User: The target is the cyanophage baseplate Pam3 plug gp18 domain-containing protein.

Target sequence: MQVIPLQAIPNQRFNIVLNDQNCTLHLYQRRDYMFLDLSVDNVVIRQGMICLVNINLLNYPVNGFSGYLFFADNSDAGGTPVYDQLGSRYTLFYMTEEEANV

Starting minibinder: NPEFLSSEEIFRNPRLLRRVLRGMERALREAEEEAERGEEAEPAGYDSEDYGMSAEEAARMNRRINRRIYRAMLRLLERAERQ

Structure prediction before any mutation:
Amino acid sequence: MQVIPLQAIPNQRFNIVLNDQNCTLHLYQRRDYMFLDLSVDNVVIRQGMICLVNINLLNYPVNGFSGYLFFADNSDAGGTPVYDQLGSRYTLFYMTEEEANV
Amino acid sequence: NPEFLSSEEIFRNPRLLRRVLRGMERALREAEEEAERGEEAEPAGYDSEDYGMSAEEAARMNRRINRRIYRAMLRLLERAERQ
């Protein structure tokens, strides 16, 4: 399981290796919500995934990406991720499918 | 300079993990109650033609996946409490 390092800024795009998958994450604020775009090896997997806490952001299995991405609220209030509290209050996790099945 | 909590700050902090887990458990309970009332939301971006499942079946799978994630986080808390 990994914590994905984020900057507390309204728009960021970066590459990260998640379980040997060469991912590109684009995290961006639109009004009251943040959204995530995911690509693997320059192939778009999902775009416009709404960032809510306590759920798999992908909502259901996808072809070309293995594992789960989810936000947690470190305050237990069940808030909604906003850019200026990324990394402090809102943490993005990656979990492998194997880790979730044990 | 980042305002990040590090992996170690999170994974070795049982108080923080308990707060996270309480939020996750509440979210699971609310989703189950919504499903029982027939009020469950359709998963965003779901296309039944691509996966051969109804929106209701996809929502059940999503709840199952989220419960697995919760149990994995609970195992992480148990490890943090042993340290």

Reply: Every structure and binding outcome here is predicted, and none is measured.

User: If you try Ser7Ala, Ala44Gln and Arg75Met together in the binder, what do you anticipate?

Reply: A predicted improvement, making this the current lead. Gln44, in a loop, keeps the backbone hydrogen bond to target Asn59 and adds contact with target Ile50. Ala7 rests on target Val3 as serine did. Met75 still meets target Val102 but loses arginine's hydrogen bonds to the target backbone. Binder Tyr51 and Arg68 also lose hydrogen bonds. Extra packing may outweigh these losses, but no single swap can take the credit.

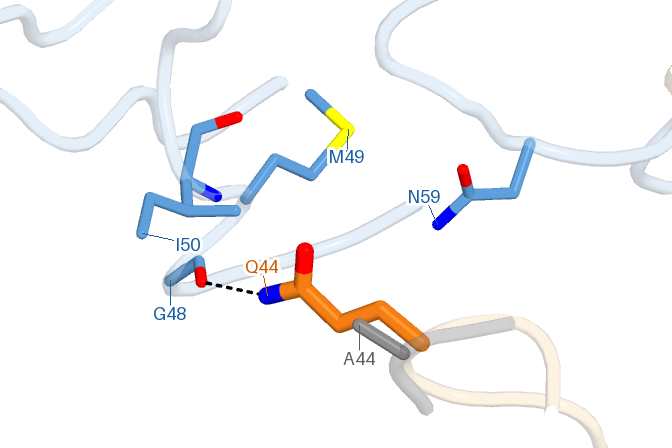
Ala44Gln, with the old side chain gray, the new one orange, and target Gly48, Met49, Ile50 and Asn59 blue. Only one of the repeated predictions is pictured each time, with dashes for its possible hydrogen bonds; the description keeps to bonds found in a majority of the models.

User: Is Met61Leu worth pursuing?

Reply: Not for binding, which is predicted to stay about the same, so the lead stands. Both side chains reach from the binder's third helix to target Pro61, and leucine finds nothing new.

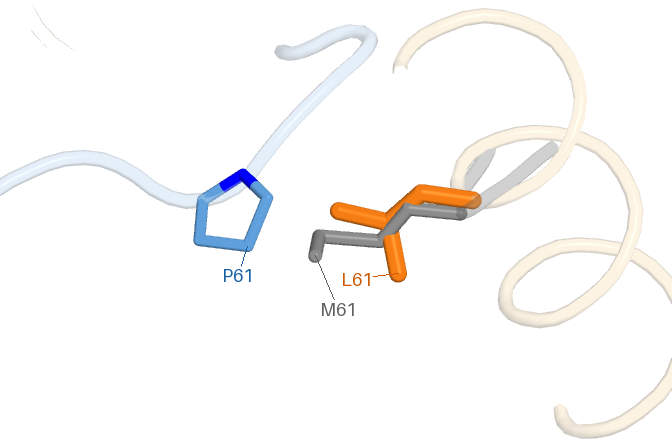
Met61Leu beside target Pro61.

User: How does Gly23Ile compare with the current lead?

Reply: It probably underperforms by a wide margin. Gly23, in the binder's second helix, hydrogen-bonds through its backbone to target Asn54. Isoleucine loses that bond and meets target Asp76 and Gly78, while the first helix loses contact with target Val3. A branched side chain may prevent the close approach that glycine allows.

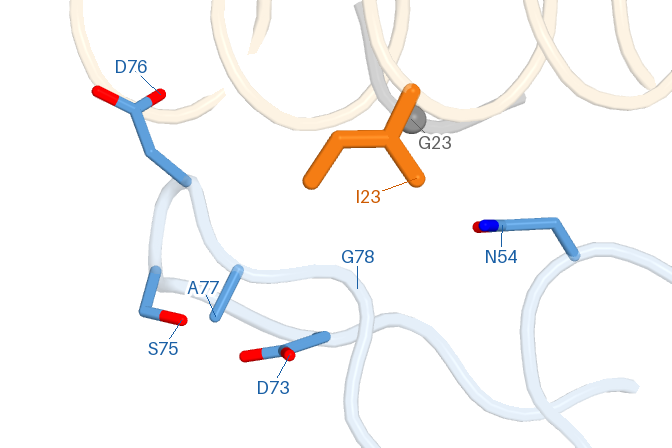
Gly23Ile near target Asn54, Asp76 and Gly78.

User: What would you expect from Glu3Arg, Ile65Leu and Leu76Tyr?

Reply: A large predicted decline. Binder position 3 only grazes the target either way. In the third helix, Leu65 keeps target Pro61 and Tyr68 but loses Asn56, while Tyr76 stays on target Met1 and adds a hydrogen bond to target Glu99. Binder Arg68 gains polar contacts, and binder Phe11 loses target Val3. These mixed changes single out no culprit.

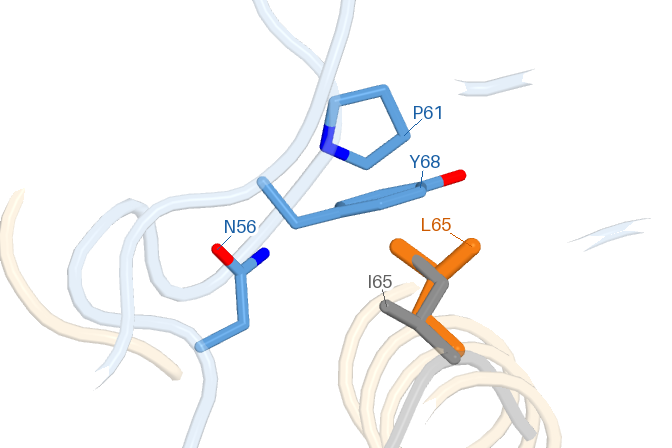
Ile65Leu among target Asn56, Pro61 and Tyr68.

User: Is Ala27Met worth taking further?

Reply: No, it is predicted to bind worse. Alanine in the second helix just brushes target Asn54, whereas methionine lies against both Asn54 and Ile55. Binder Asn62 loses its hydrogen bond to the backbone of target Asn59, so the added bulk may disturb the fit elsewhere.

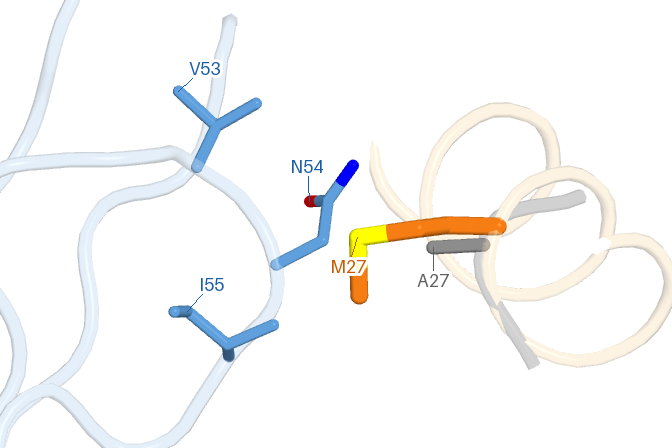
Ala27Met beside target Val53, Asn54 and Ile55.

User: Evaluate Phe4Tyr, Gln44Asp and Ile69Ala against the current lead.

Reply: The variant probably falls far short, and its position on the target cannot be modelled reliably. In the lead, Phe4 touches target Gly87, Gln44 meets target Ile50 and Asn59, and Ile69 nestles among target Asn56, Tyr68, Phe70 and Met95. Alanine could leave a cavity in that largely hydrophobic patch, but this step does not isolate it.

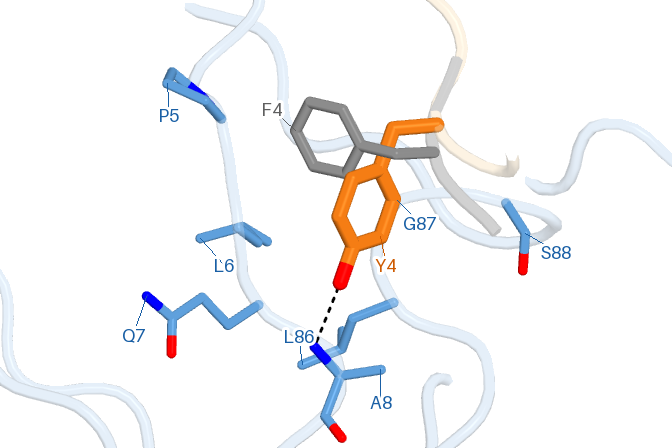
Phe4Tyr near target Leu6, Gln7 and Gly87.

User: What do you anticipate from Gln44Met?

Reply: Essentially no predicted change, so glutamine stays. Methionine preserves the contact with target Ile50 and the backbone hydrogen bond to target Asn59, suggesting that glutamine's amide is dispensable here.

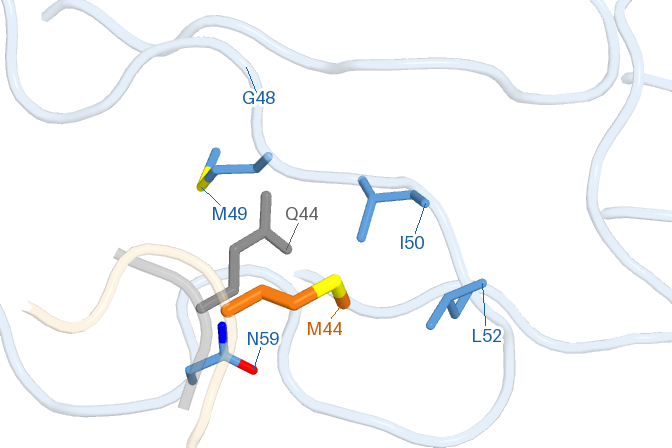
Gln44Met beside target Ile50 and Asn59.

User: Is there a case for Tyr51Phe?

Reply: Not for binding, which is computed to be about level. This binder loop residue keeps its ring against target Tyr60 and also touches target Pro61. The hydroxyl seems to contribute little, and the lead is unchanged.

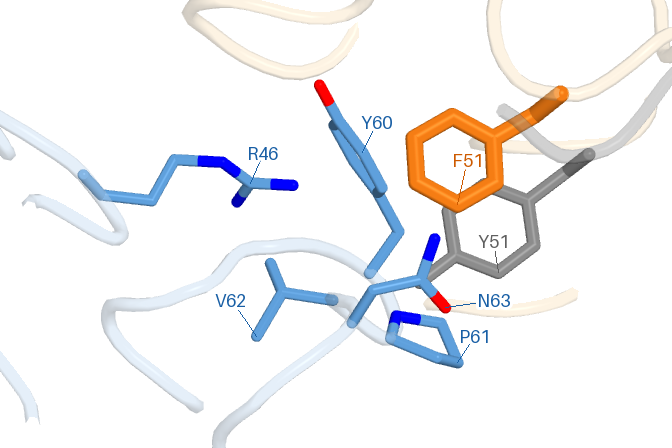
Tyr51Phe near target Arg46, Tyr60 and Pro61.

User: How do Leu5Gln, Leu16Thr and Gly23Tyr together measure up?

Reply: They probably do far worse than the lead, and no dependable binding arrangement emerges. Before the swaps, the backbones of binder Leu5 and Gly23 bond to target Gly87 and Asn54 respectively, and binder Leu16 touches target Asn74. Crowding at position 23 would fit the Gly23Ile result, though the other swaps may contribute.

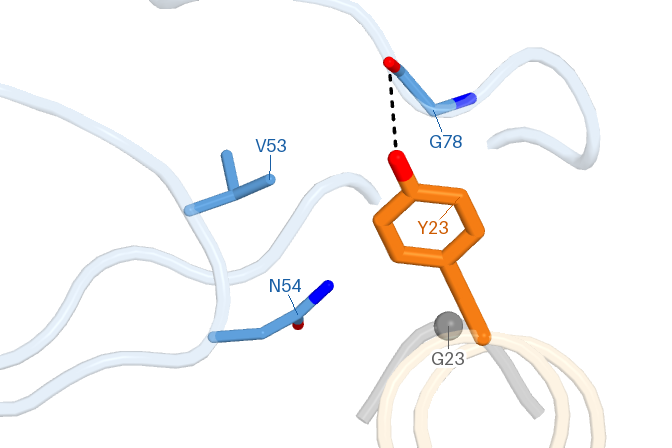
Gly23Tyr near target Val53, Asn54 and Gly78.

User: What should happen with Gly23Leu, Gln44Ile and Met73Ile?

Reply: A steep predicted decline, with the complex too uncertain to read new contacts. The binder again loses Gly23, along with the glutamine beside target Ile50 and the flexible methionine that fits among target Met1, Phe70, Phe93 and Met95. Branched isoleucine may suit that patch poorly, but the effects cannot be separated.

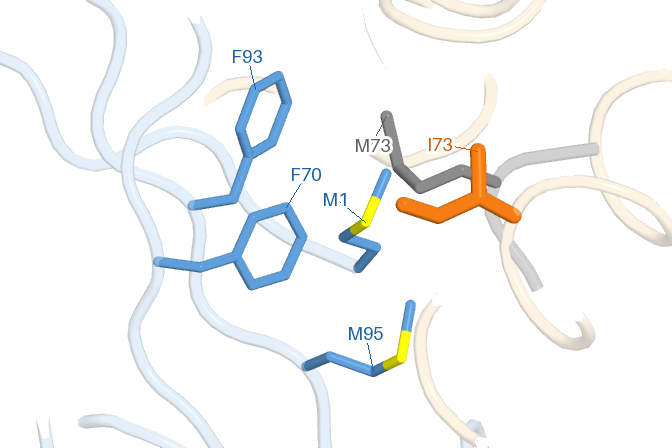
Met73Ile among target Met1, Phe70, Phe93 and Met95.

User: Is Ala72Ile worth pursuing?

Reply: No, predicted binding is much worse. Either residue touches target Met95 from the third helix, but with isoleucine, neighboring binder Met73 loses its own contact there. Binder Phe11 also loses target Val3, and binder Asn62 its bond to target Asn59. The larger side chain may wedge the helix away.

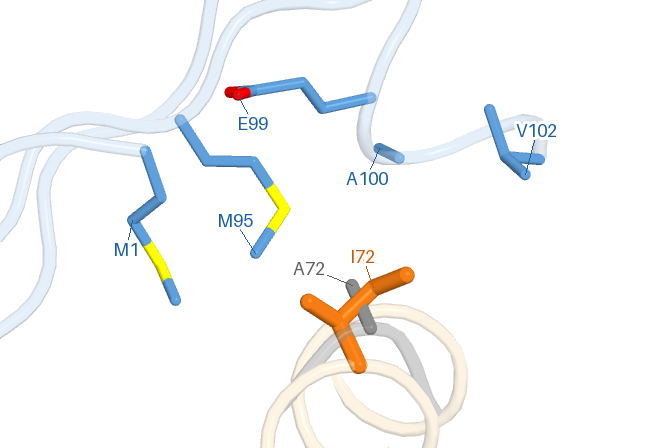
Ala72Ile near target Met1, Met95 and Ala100.

User: How does Arg19Lys compare with the current lead?

Reply: It probably matches it, so arginine stays. From the second helix, lysine still lies along target Ser75 and Asp76 but lacks the hydrogen bond to the backbone of target Asn74. That bond appears expendable.

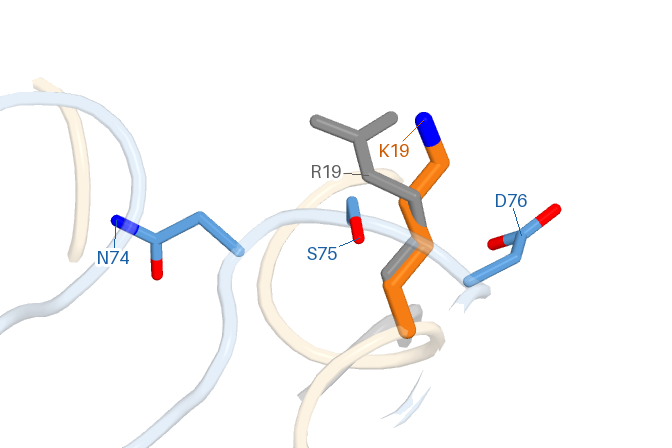
Arg19Lys beside target Asn74, Ser75 and Asp76.

User: What would you expect from Asp47Glu?

Reply: About the same predicted binding, and the lead stands. Both acidic side chains only skim target Tyr60 from the binder's loop, so the extra length probably has little to act on.

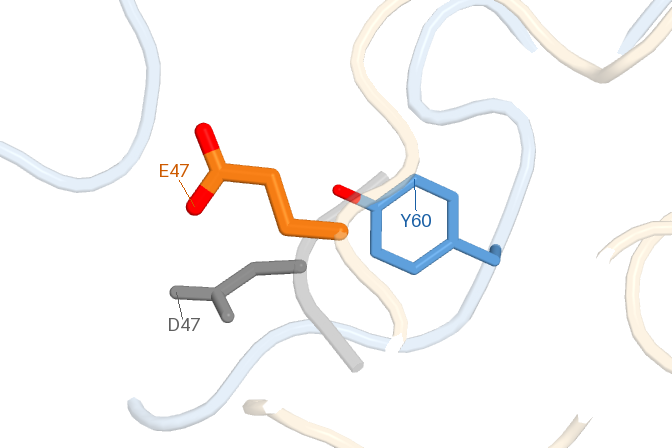
Asp47Glu near target Tyr60.

User: Does Phe4Glu merit following up?

Reply: Not for binding, as the prediction hardly moves and Phe4 is retained. Glutamate still touches target Gly87, which suggests that this spot near the binder's amino terminus does not need an aromatic ring.

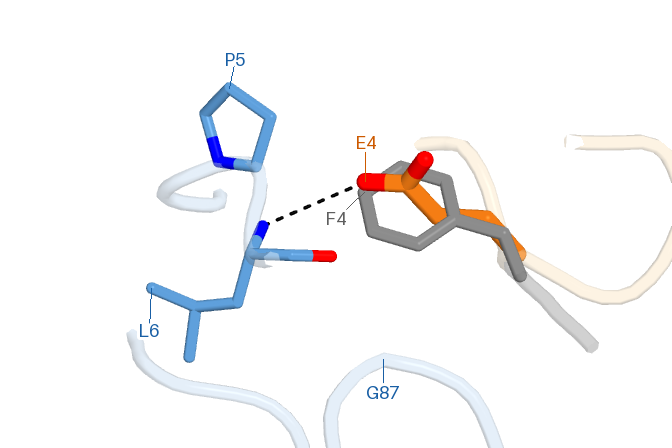
Phe4Glu near target Pro5, Leu6 and Gly87.

User: Evaluate Tyr46His against the current lead.

Reply: It probably performs about equally and is not kept. Histidine gives up tyrosine's packing against target Tyr60 and only grazes target Arg46, while binder Ala27 gains contact with target Asn54. The lost loop contact may be minor or compensated.

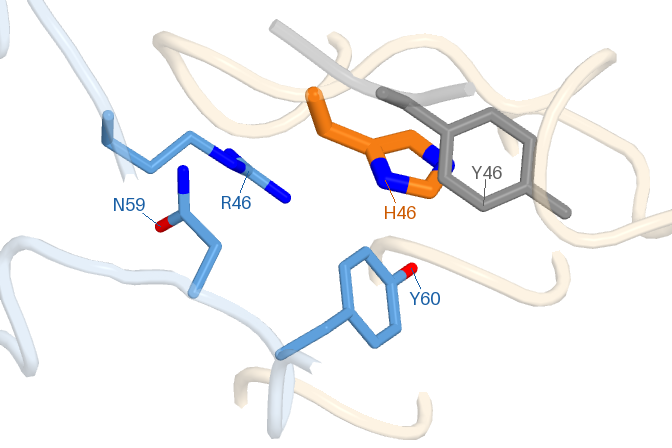
Tyr46His near target Arg46, Asn59 and Tyr60.

User: If you try Met61Trp, what do you anticipate?

Reply: A predicted improvement, and it becomes the current lead. Methionine touches only target Pro61, whereas tryptophan spreads across target Asn59, Tyr60 and Pro61. Binder Met53 also meets that proline, although binder Asn62 loses its hydrogen bond to target Asn59. Since leucine made no real difference here, the broad ring's coverage of the target loop is the likely benefit.

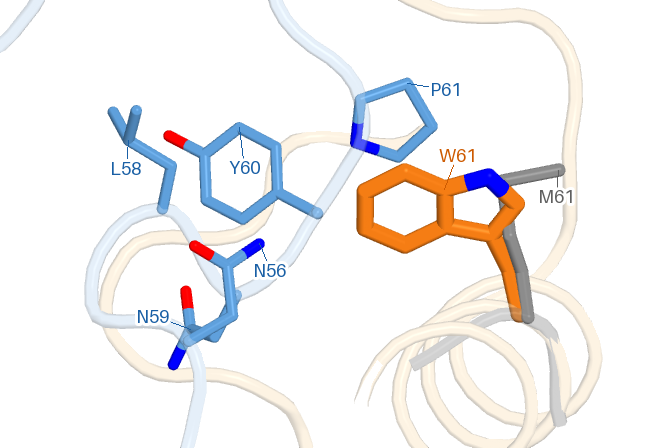
Met61Trp beside target Asn59, Tyr60 and Pro61.

User: Is the combination of Ile10Val, Gly23Tyr and Ile65Val worth pursuing?

Reply: No, it is predicted to bind far worse. Tyr23 trades the bond with target Asn54 for one to the backbone of target Asp76. Val10 keeps target Phe93 but exchanges Thr91 for Val3, and Val65 retains target Asn56 and Tyr68. The binder's amino-terminal contacts also rearrange. Losing glycine is again a plausible cause, though it is not isolated here.

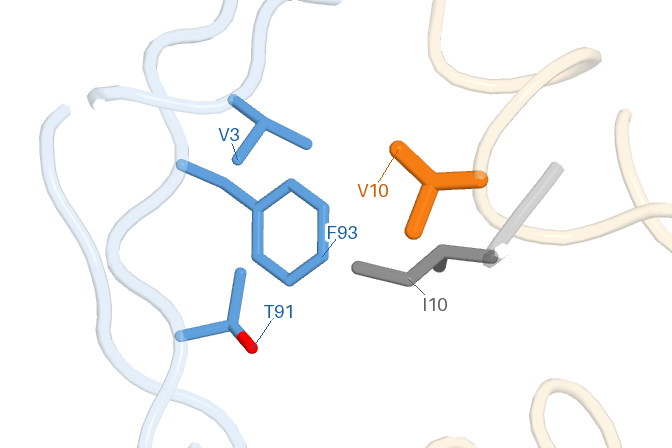
Ile10Val near target Val3, Thr91 and Phe93.

User: How does Met24Glu compare with the current lead?

Reply: It probably underperforms badly. Methionine reaches from the second helix to target Asn54 and Phe70, and glutamate keeps only Asn54. Binder Leu5 also loses its backbone bond to target Gly87. Putting a charge beside a hydrophobic ring is likely costly, because a carboxylate gives up its water reluctantly.

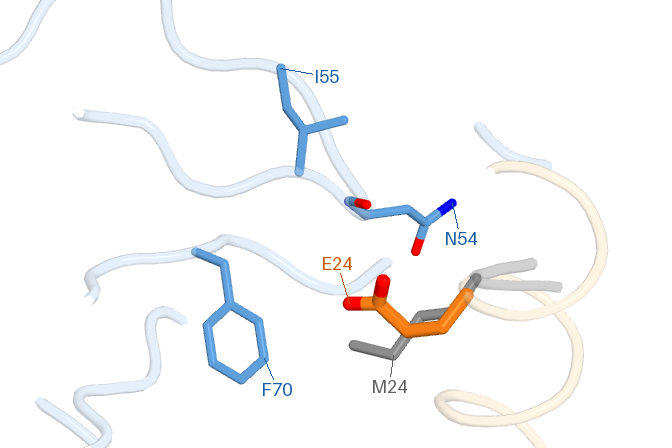
Met24Glu beside target Asn54, Ile55 and Phe70.

User: What do you expect from Val20Tyr?

Reply: Better predicted binding, so it joins the lead. Valine in the second helix touches only target Ala72, while tyrosine extends to target Asp73, Asn74 and Phe93 as well. An aromatic ring with a polar tip plausibly suits this border between hydrophobic and polar surface, outweighing some packing lost by binder Ile69 and Met73.

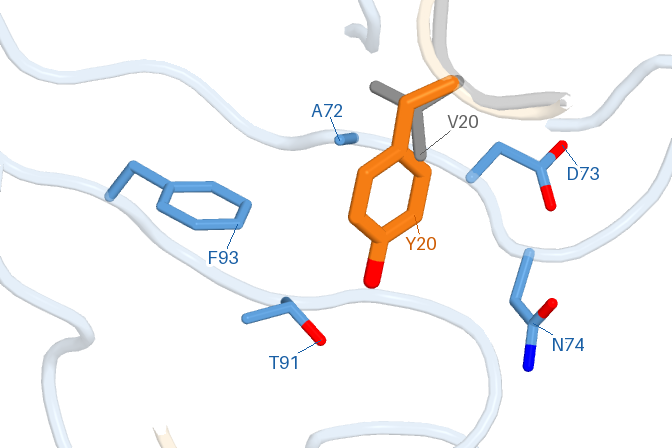
Val20Tyr among target Ala72, Asp73, Asn74 and Phe93.

User: Which design comes out best overall?

Reply: The one carrying Ser7Ala, Val20Tyr, Ala44Gln, Met61Trp and Arg75Met. It is predicted to bind far better than the start, with a confidently modelled interface.

Its sequence: NPEFLSAEEIFRNPRLLRRYLRGMERALREAEEEAERGEEAEPQGYDSEDYGMSAEEAARWNRRINRRIYRAMLMLLERAERQ

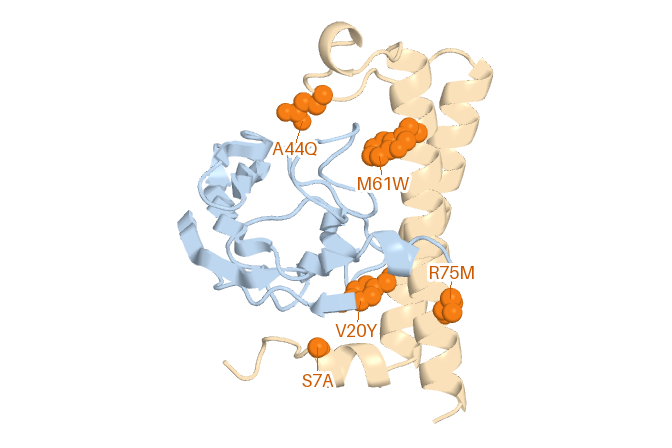
The whole final complex, with the target pale blue, the binder pale orange and side chains that differ from the start as orange spheres.

User: What does this target want from a binder?

Reply: The predictions favor hydrophobic cover for the target's strand residues Met1, Val3, Phe70, Phe93 and Met95, supplied by binder Ile10, Phe11, Met24, Ile69 and Met73. Of these, only Met24 is probed alone. Large aromatics are favored where they have room: binder Tyr20 between target Ala72 and Phe93, and binder Trp61 across the target loop from Asn59 to Pro61. Around this core, binder Arg19 and Arg22 pair with target Asp76, and either glutamine or methionine at binder position 44 reaches target Ile50.

The predictions also favor keeping binder Gly23, Ala27 and Ala72 small, and avoiding a negative charge at binder position 24. Bulk at the small positions appears to cost contacts elsewhere, even when it adds some locally. The single swaps tried at binder positions 4, 19, 46, 47 and 51 are tolerated but bring no predicted gain.